# Minibinder variants against a Streptomycetaceae immunity protein

The target was immunity protein 10 of a polymorphic toxin system from Streptomycetaceae.

Target sequence: MAHEPLVTVETADFSVTYVLALDDDPETVEDVDAIIRARDSKKGWTATCMTPRMIAEEMDHRSTTGECAGGLYLRIPDIVIVREGGLDAMTRALVDLFGRYGMDTDVLPCFEDDEDEDD

Starting binder sequence: SRILTDDEKFVFRALLRRIMEAIERFREQVSDEFLRLAKEYVQAVKNGDVERANAIFLILRGMMHDLLRRYPN

Predicted structure:
Amino acid sequence: MAHEPLVTVETADFSVTYVLALDDDPETVEDVDAIIRARDSKKGWTATCMTPRMIAEEMDHRSTTGECAGGLYLRIPDIVIVREGGLDAMTRALVDLFGRYGMDTDVLPCFEDDEDEDD
Amino acid sequence: SRILTDDEKFVFRALLRRIMEAIERFREQVSDEFLRLAKEYVQAVKNGDVERANAIFLILRGMMHDLLRRYPN
Repeated sequence: MAHEPLVTVETADFSVTYVLALDDDPETVEDVDAIIRARDSKKGWTATCMTPRMIAEEMDHRSTTGECAGGLYLRIPDIVIVREGGLDAMTRALVDLFGRYGMDTDVLPCFEDDEDEDD
Repeated sequence: SRILTDDEKFVFRALLRRIMEAIERFREQVSDEFLRLAKEYVQAVKNGDVERANAIFLILRGMMHDLLRRYPN
């Protein structure tokens, strides 16, 4: 009840929308999907923002299921590792990342929006 | 049953793209439950039920991570 399920943060060059579960706390969340939208464009990017603590927990879980060679590795193609939890830190990381590498590179998986998706 | 904003529609289409890419990549490894949830996701979005769409996506995300872990290529 403390937040919307989708939390959008506007920045100078893009907006980012975080996909939150009801029990996530925007100030402390450590594993969240982000959709980045270029201003006035169909262009977007995805990111999976995780803290080192959350990565360790995920790998520990895999050691109990036997997946990924018993938790030996983690591969998430759009991962962005953020030292601290919370959407503020994650947004600052994305701003710096896009500022350094530009909005027209494949630093994160890129797509173009298709408004005729009714399937 | 509310009307989604343009930003919400953009996000839900992007998330649907990820779901569809998983179906294409993993083909027969995708469970019937995954496909059922994907259809429920689409319906929740059409109904403007943001909380339900988010909840379903997070379940699908977990299943996609499991698929990537089991079938890295």

All structures and outcomes described here were predicted by computation, and none was measured in an experiment.

## Binder helices 1 and 3

The first mutant made the swaps E8M/R69N in the starting binder, the initial running best. Binder E8, in helix 1, rested on target L6, while R69, in helix 3, formed salt bridges with target E58 and E67 and lay against R62 and C68. The mutant was predicted to bind far more weakly. It could not be placed reliably on the target, so neither swap could be singled out.

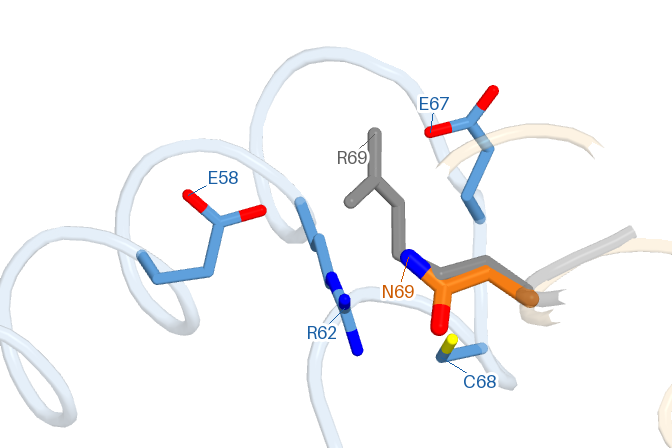
R69N overlaid on the earlier pose, with the old side chain gray, the new one orange and target E58, R62, E67 and C68 blue. Dashes in these pictures mark polar contacts in a single prediction; the text counts only contacts that most of the models share.

D7L/L68M changed an aspartate that paired with target R37 near the like-charged E10, along with a helix 3 leucine that had no steady partner. This mutant was expected to be a much weaker binder than the start, and its placement was uncertain. Leucine cannot form a salt bridge, which offered a plausible reason, although L68M may also have contributed.

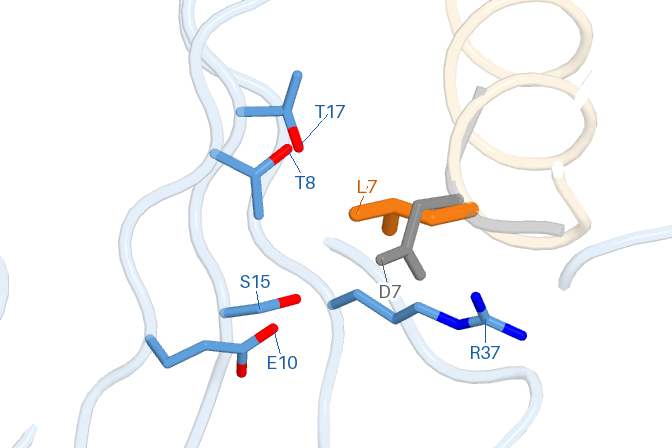
D7L overlaid on the earlier pose, near target E10, T17 and R37.

R13M/A14L altered neighbours in helix 1. Binder R13 paired with target D113 and touched E115, and the small A14 sat against target I35 and F111. Predicted binding was far weaker, with no dependable model of the complex. The lost charge, crowding by the larger leucine, or both could have been responsible.

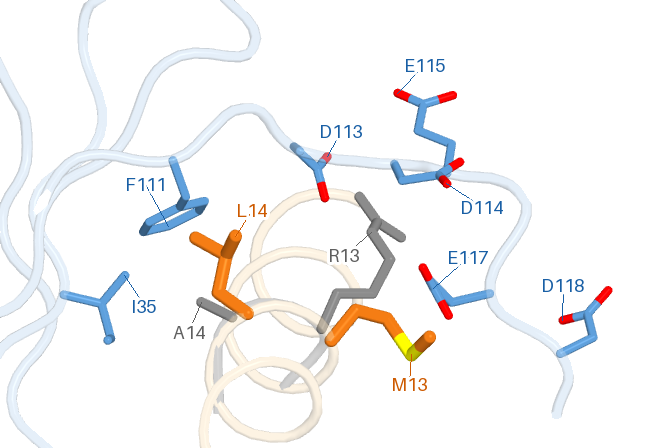
R13M/A14L overlaid on the earlier pose, near target I35, F111, D113 and E115.

## Helix 3 beside target P5 and R62

In E28D/E51K, the helix 1 glutamate had no steady target contact, and the helix 3 glutamate leaned on target P5, a loop residue. The mutant was predicted to bind about as tightly as the start, which remained the running best. Binder K51 still touched that proline, suggesting that the contact depended little on charge.

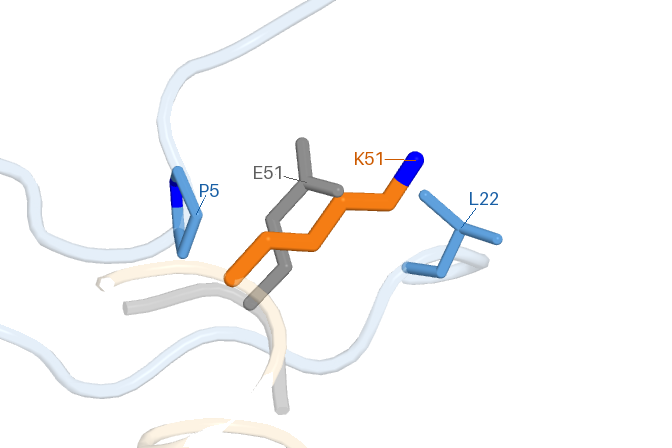
E51K with target P5 and L22.

N54E/R69Q put a charge on binder position 54, which also touched target P5, and removed the arginine that bridged to target E58 and E67. The result was expected to be a weaker binder. No trustworthy arrangement emerged to explain it, though a carboxylate may have been poorly suited to the nonpolar surface around the proline.

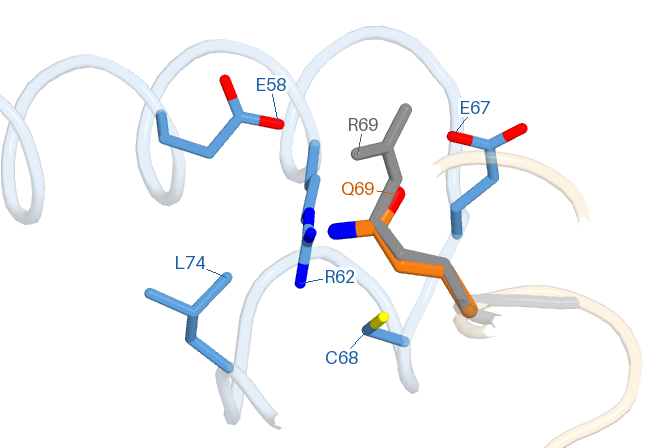
R69Q overlaid on the earlier pose, near target E58, R62, E67 and C68.

D6P/N54V/R69N changed the same helix 3 positions plus binder D6, in helix 1, which only grazed target R37. This mutant was predicted to bind more tightly and became the running best, carrying all three swaps forward. Binder V54 reached target L6 and V19 as well as P5, while P6 stayed marginal. N69 gave up the salt bridges but remained against target R62 and C68. Elsewhere, binder D66 paired with target R62, binder L68 met target P77, and binder R17 lost a hydrogen bond to the target E112 backbone.

Better nonpolar packing by valine was a likely contributor, as was relief of repulsion from target R62. No swap was isolated, however, and R69N had also appeared in the first mutant, with the opposite outcome.

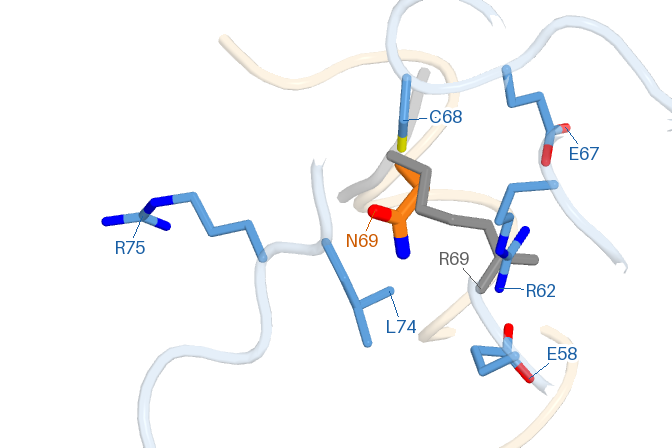
R69N with target E58, R62, E67 and C68.

## Aromatic contacts and salt bridges

F10L/E51S/D66E came next. Binder F10, in helix 1, lay across target I35, R37, F111 and D113; E51 touched target P5; and D66, in helix 3, paired with target R62 near E67. Compared with the new running best, the mutant was predicted to bind far more weakly. Its position was unresolved, but leucine may have failed to cover the surface spanned by the flat aromatic ring. The other swaps could not be excluded.

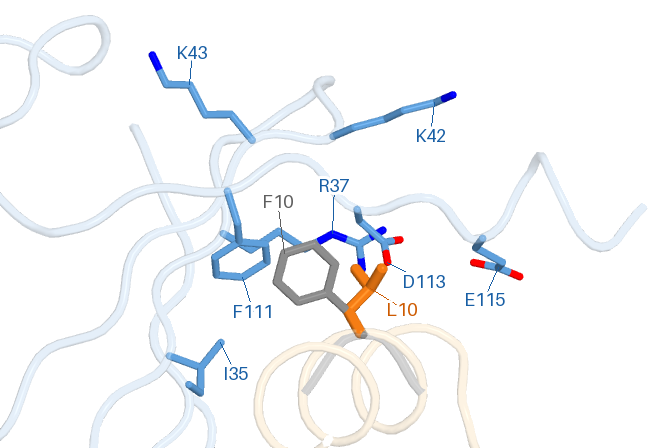
F10L overlaid on the earlier pose, near target I35, R37, F111 and D113.

The single swap R70K replaced an arginine near the end of helix 3 that lay against target E67 and formed a salt bridge with it. Expected binding was essentially unchanged, and the running best kept R70. The lysine had no lasting target contact, so this peripheral bridge probably contributed little.

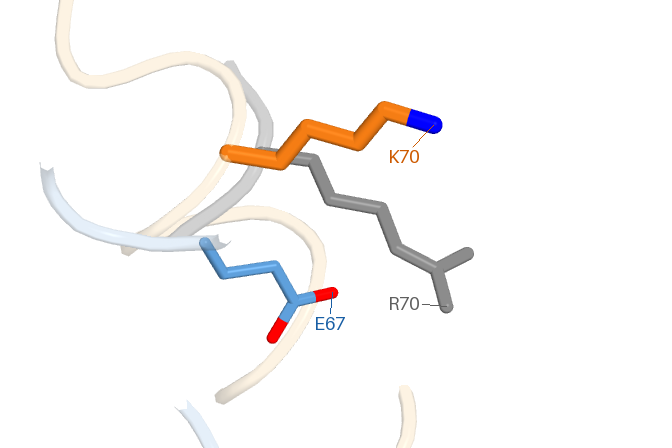
R70K with target E67.

E8I/R61N changed the glutamate resting on target L6 and a helix 3 arginine that bridged to target D31 and D33. A much weaker binder was expected, and no reliable complex was obtained. Asparagine is neutral and too short to replace arginine over this acidic strand, a plausible cause. Yet both mutants that altered binder E8 had fared badly, so that swap remained a suspect too.

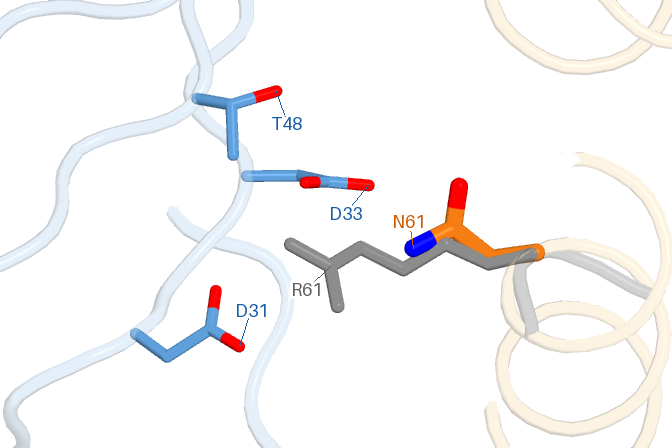
R61N overlaid on the earlier pose, near target D31, D33 and T48.

F57Y/L68I made two conservative swaps in helix 3, where F57 only brushed target V19 and D33 and L68 rested on target P77. The mutant was predicted to bind far more tightly, and both swaps entered the running best. Binder Y57 settled against target V19 and hydrogen-bonded to D33. Binder I68 touched target R75 as well as P77, and N69 also reached that arginine. Tyrosine probably suited a site offering a nonpolar surface for its ring and a carboxylate for its hydroxyl, while isoleucine may have fitted the target loop better. Their shares could not be separated.

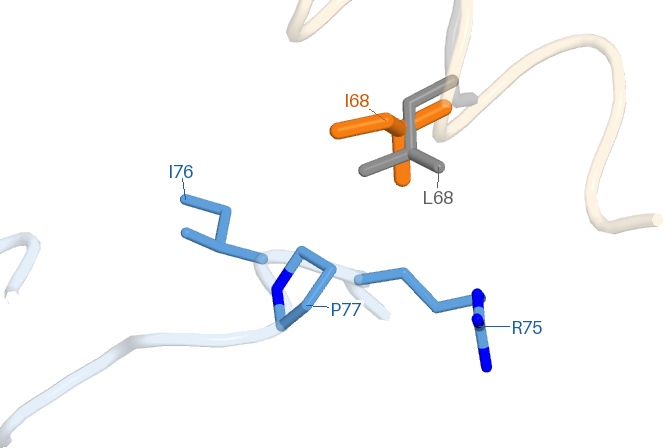
L68I with target R75, I76 and P77.

## The patch around target I35 and F111

F10D/A14I changed both the binder phenylalanine and the alanine that sat on target I35 and F111. This mutant was expected to be a far weaker binder than the running best. The binder shifted: I14 still touched the patch, but D10 left it, pairing with target R37 near the like-charged D113. Binder D7 lost its own bridge to that arginine, and binder R13 came away from target E115. A new salt bridge apparently could not make up for the lost aromatic packing, and the bulk of isoleucine may have added to the displacement.

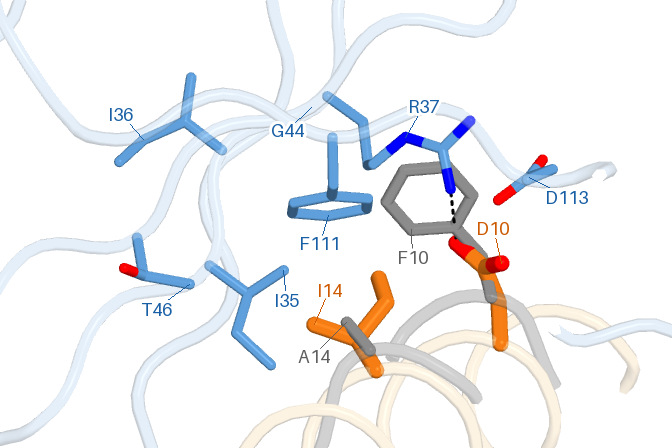
F10D/A14I with target I35, R37, F111 and D113.

F10T/Y57L/H65E replaced that same phenylalanine, the tyrosine that met target V19 and D33, and a helix 3 histidine that lightly touched target T48, R62 and I76. It was predicted to bind much more weakly and had no well-defined placement. Losing either ring, or the tyrosine's hydrogen bond, could have mattered, as could adding a negative charge near an acidic target.

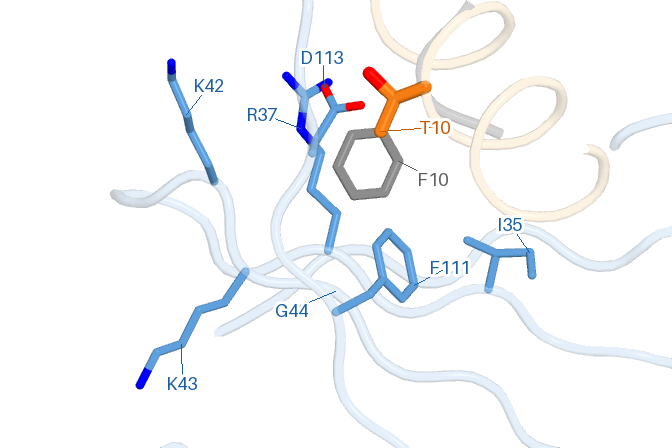
F10T overlaid on the earlier pose, near target I35, R37, F111 and D113.

A14V/I68E/N69E enlarged the alanine on the patch and put acids in helix 3. There, I68 had lain on target R75 and P77, while N69 touched target R62, C68 and R75 and hydrogen-bonded to the R75 backbone. Modelled binding was far weaker. Binder V14 kept target I35 but lost F111, E68 had no steady partner, and Y57 slipped off target V19. Binder E69 paired with target R62 but sat near the acidic E58 and E67. Lost packing and repulsion probably outweighed the new bridge.

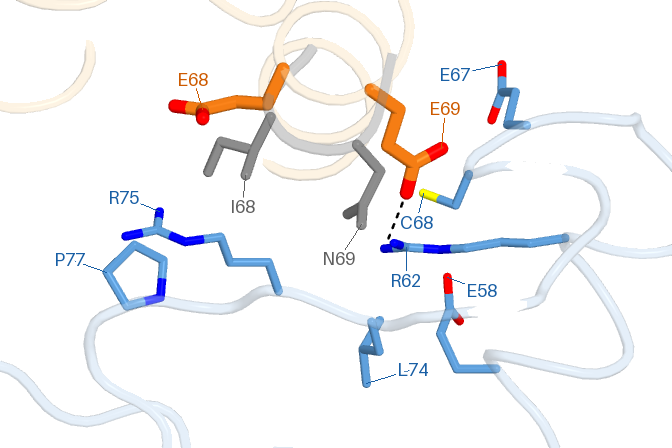
I68E/N69E with target E58, R62, E67, R75 and P77.

## The two ends of the interface

P6D restored the starting aspartate in helix 1, where proline had made only glancing contact with target R37. The mutant was expected to be a stronger binder and became the running best. Binder D6 now formed a salt bridge with that arginine, which presumably outweighed its proximity to target E115. Because this swap stood alone, it also suggested that the earlier gain from D6P/N54V/R69N had come from helix 3.

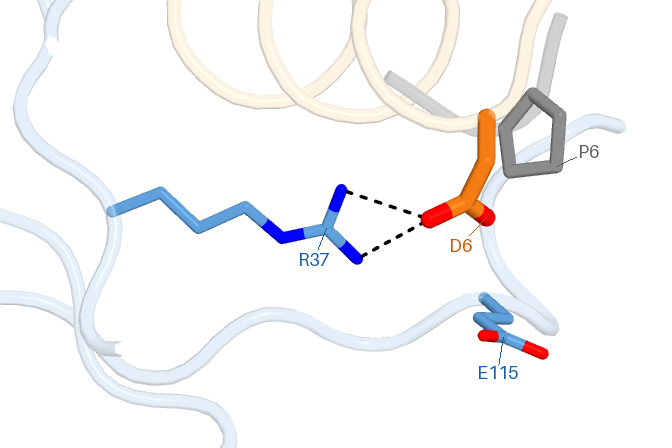
P6D with target R37 and E115.

At the other end, I68A shortened the binder isoleucine that lay against target R75 and P77 and made a backbone hydrogen bond to R75. This mutant was predicted to bind more weakly, so isoleucine stayed. Alanine made no steady contact, and binder D66 lost its bridge to target R62. Binder N69 traded its hydrogen bond to the target R75 backbone for one to R62. The larger nonpolar side chain seemed both to cover the loop and to hold its neighbours in place.

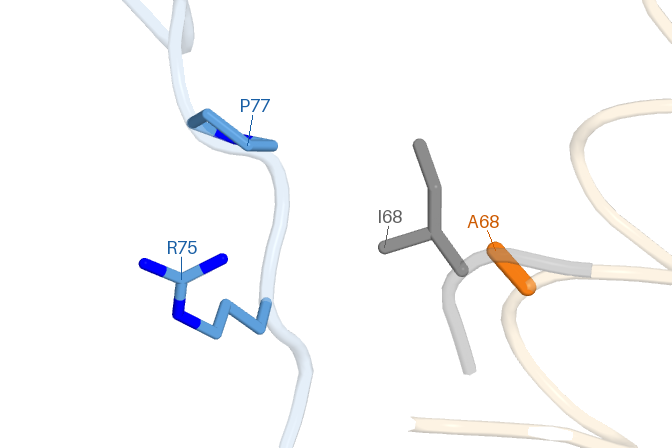
I68A with target R75 and P77.

## The target strands and their charged borders

F10K/R18Q/K46Q replaced the ring on target I35 and F111, a helix 1 arginine bridging to target D33 and D78, and a helix 2 lysine that scarcely reached target D119. The prediction was for much weaker binding than the running best, with no settled orientation. A charge on the nonpolar patch and the loss of the arginine's bridges were both credible causes.

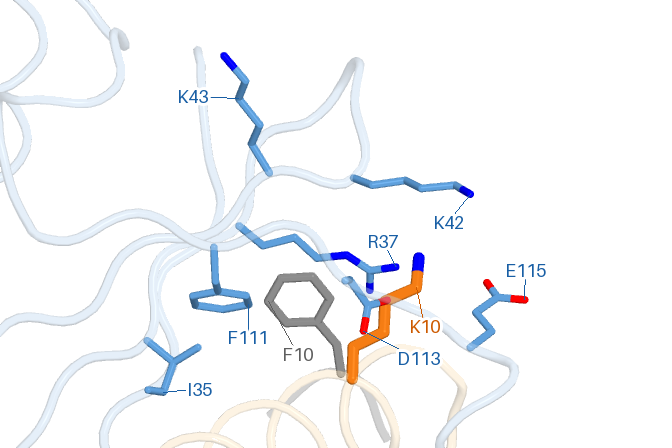
F10K overlaid on the earlier pose, near target I35, R37, F111 and D113.

A14Q/R25G changed two helix 1 residues: the alanine on target I35 and F111, and an arginine near the like-charged target R75. This mutant was expected to be a far weaker binder. Q14 still touched the patch and G25 had no steady contact, while binder D6 lost its bridge to target R37. The contacts only partly explained so large an effect. Glutamine may have crowded a tight site, or glycine may have loosened the helix.

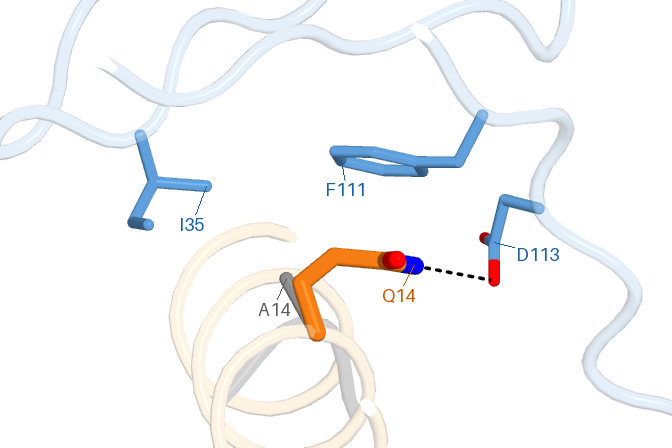
A14Q with target I35, F111 and D113.

D7R/R61Y reversed the charge of the binder aspartate paired with target R37 and replaced the arginine paired with target D31 and D33. It was predicted to bind far more weakly and could not be positioned with confidence. Both swaps removed complementary charges, and binder R7 might also have repelled target R37.

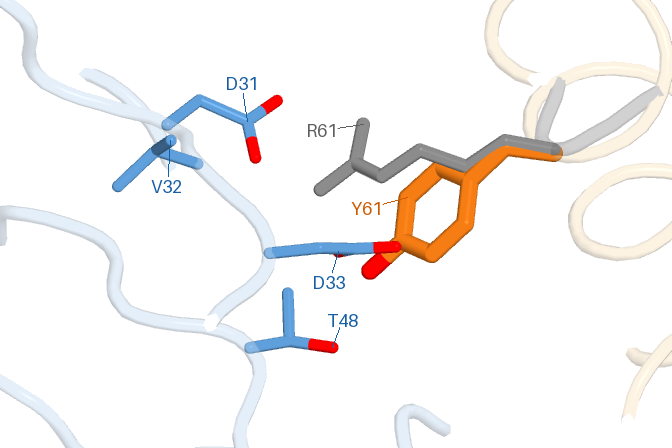
R61Y overlaid on the earlier pose, near target D31, D33 and T48.

## The whole interface

The best design overall was the running best produced by P6D. It differed from the start by N54V/F57Y/L68I/R69N and was predicted to bind far more tightly, with a confidently modelled interface.

Final binder sequence: SRILTDDEKFVFRALLRRIMEAIERFREQVSDEFLRLAKEYVQAVKNGDVERAVAIYLILRGMMHDLINRYPN

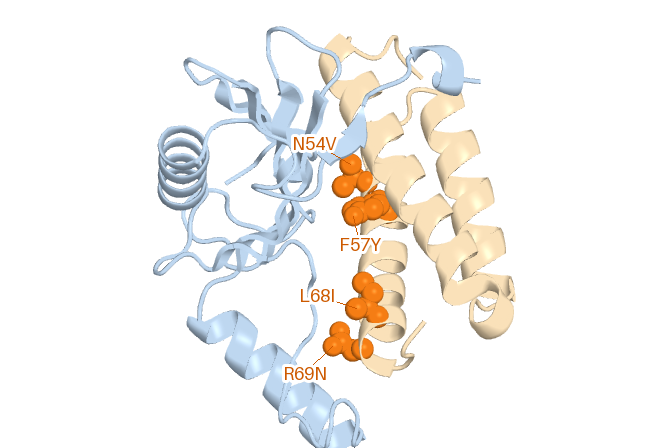
The final complex, with the target pale blue, the binder pale orange and the side chains that differ from the start as orange spheres.

On binder helix 1, the predictions favored an aromatic F10 and a small A14 over target I35 and F111. Every mutant that replaced either fared far worse, though always alongside other swaps. Aspartates at binder positions 6 and 7 suited target R37, while binder R13 and R18 met target acids. Binder V11, F12 and L15 supplied further nonpolar contact but were never varied.

On helix 3, the favored combination placed a nonpolar V54 against target P5, L6 and V19, Y57 between target V19 and D33, a positive R61 over target D31 and D33, and a branched, nonpolar I68 on target R75 and P77. A neutral N69 fitted among the mixed charges around target R62, and binder positions 51 and 70 tolerated lysine.

The predictions argued against shrinking binder position 68 and, less directly, against enlarging position 14, putting charges at 10, 54 or 68, or removing the charged partners of target R37, D31 and D33.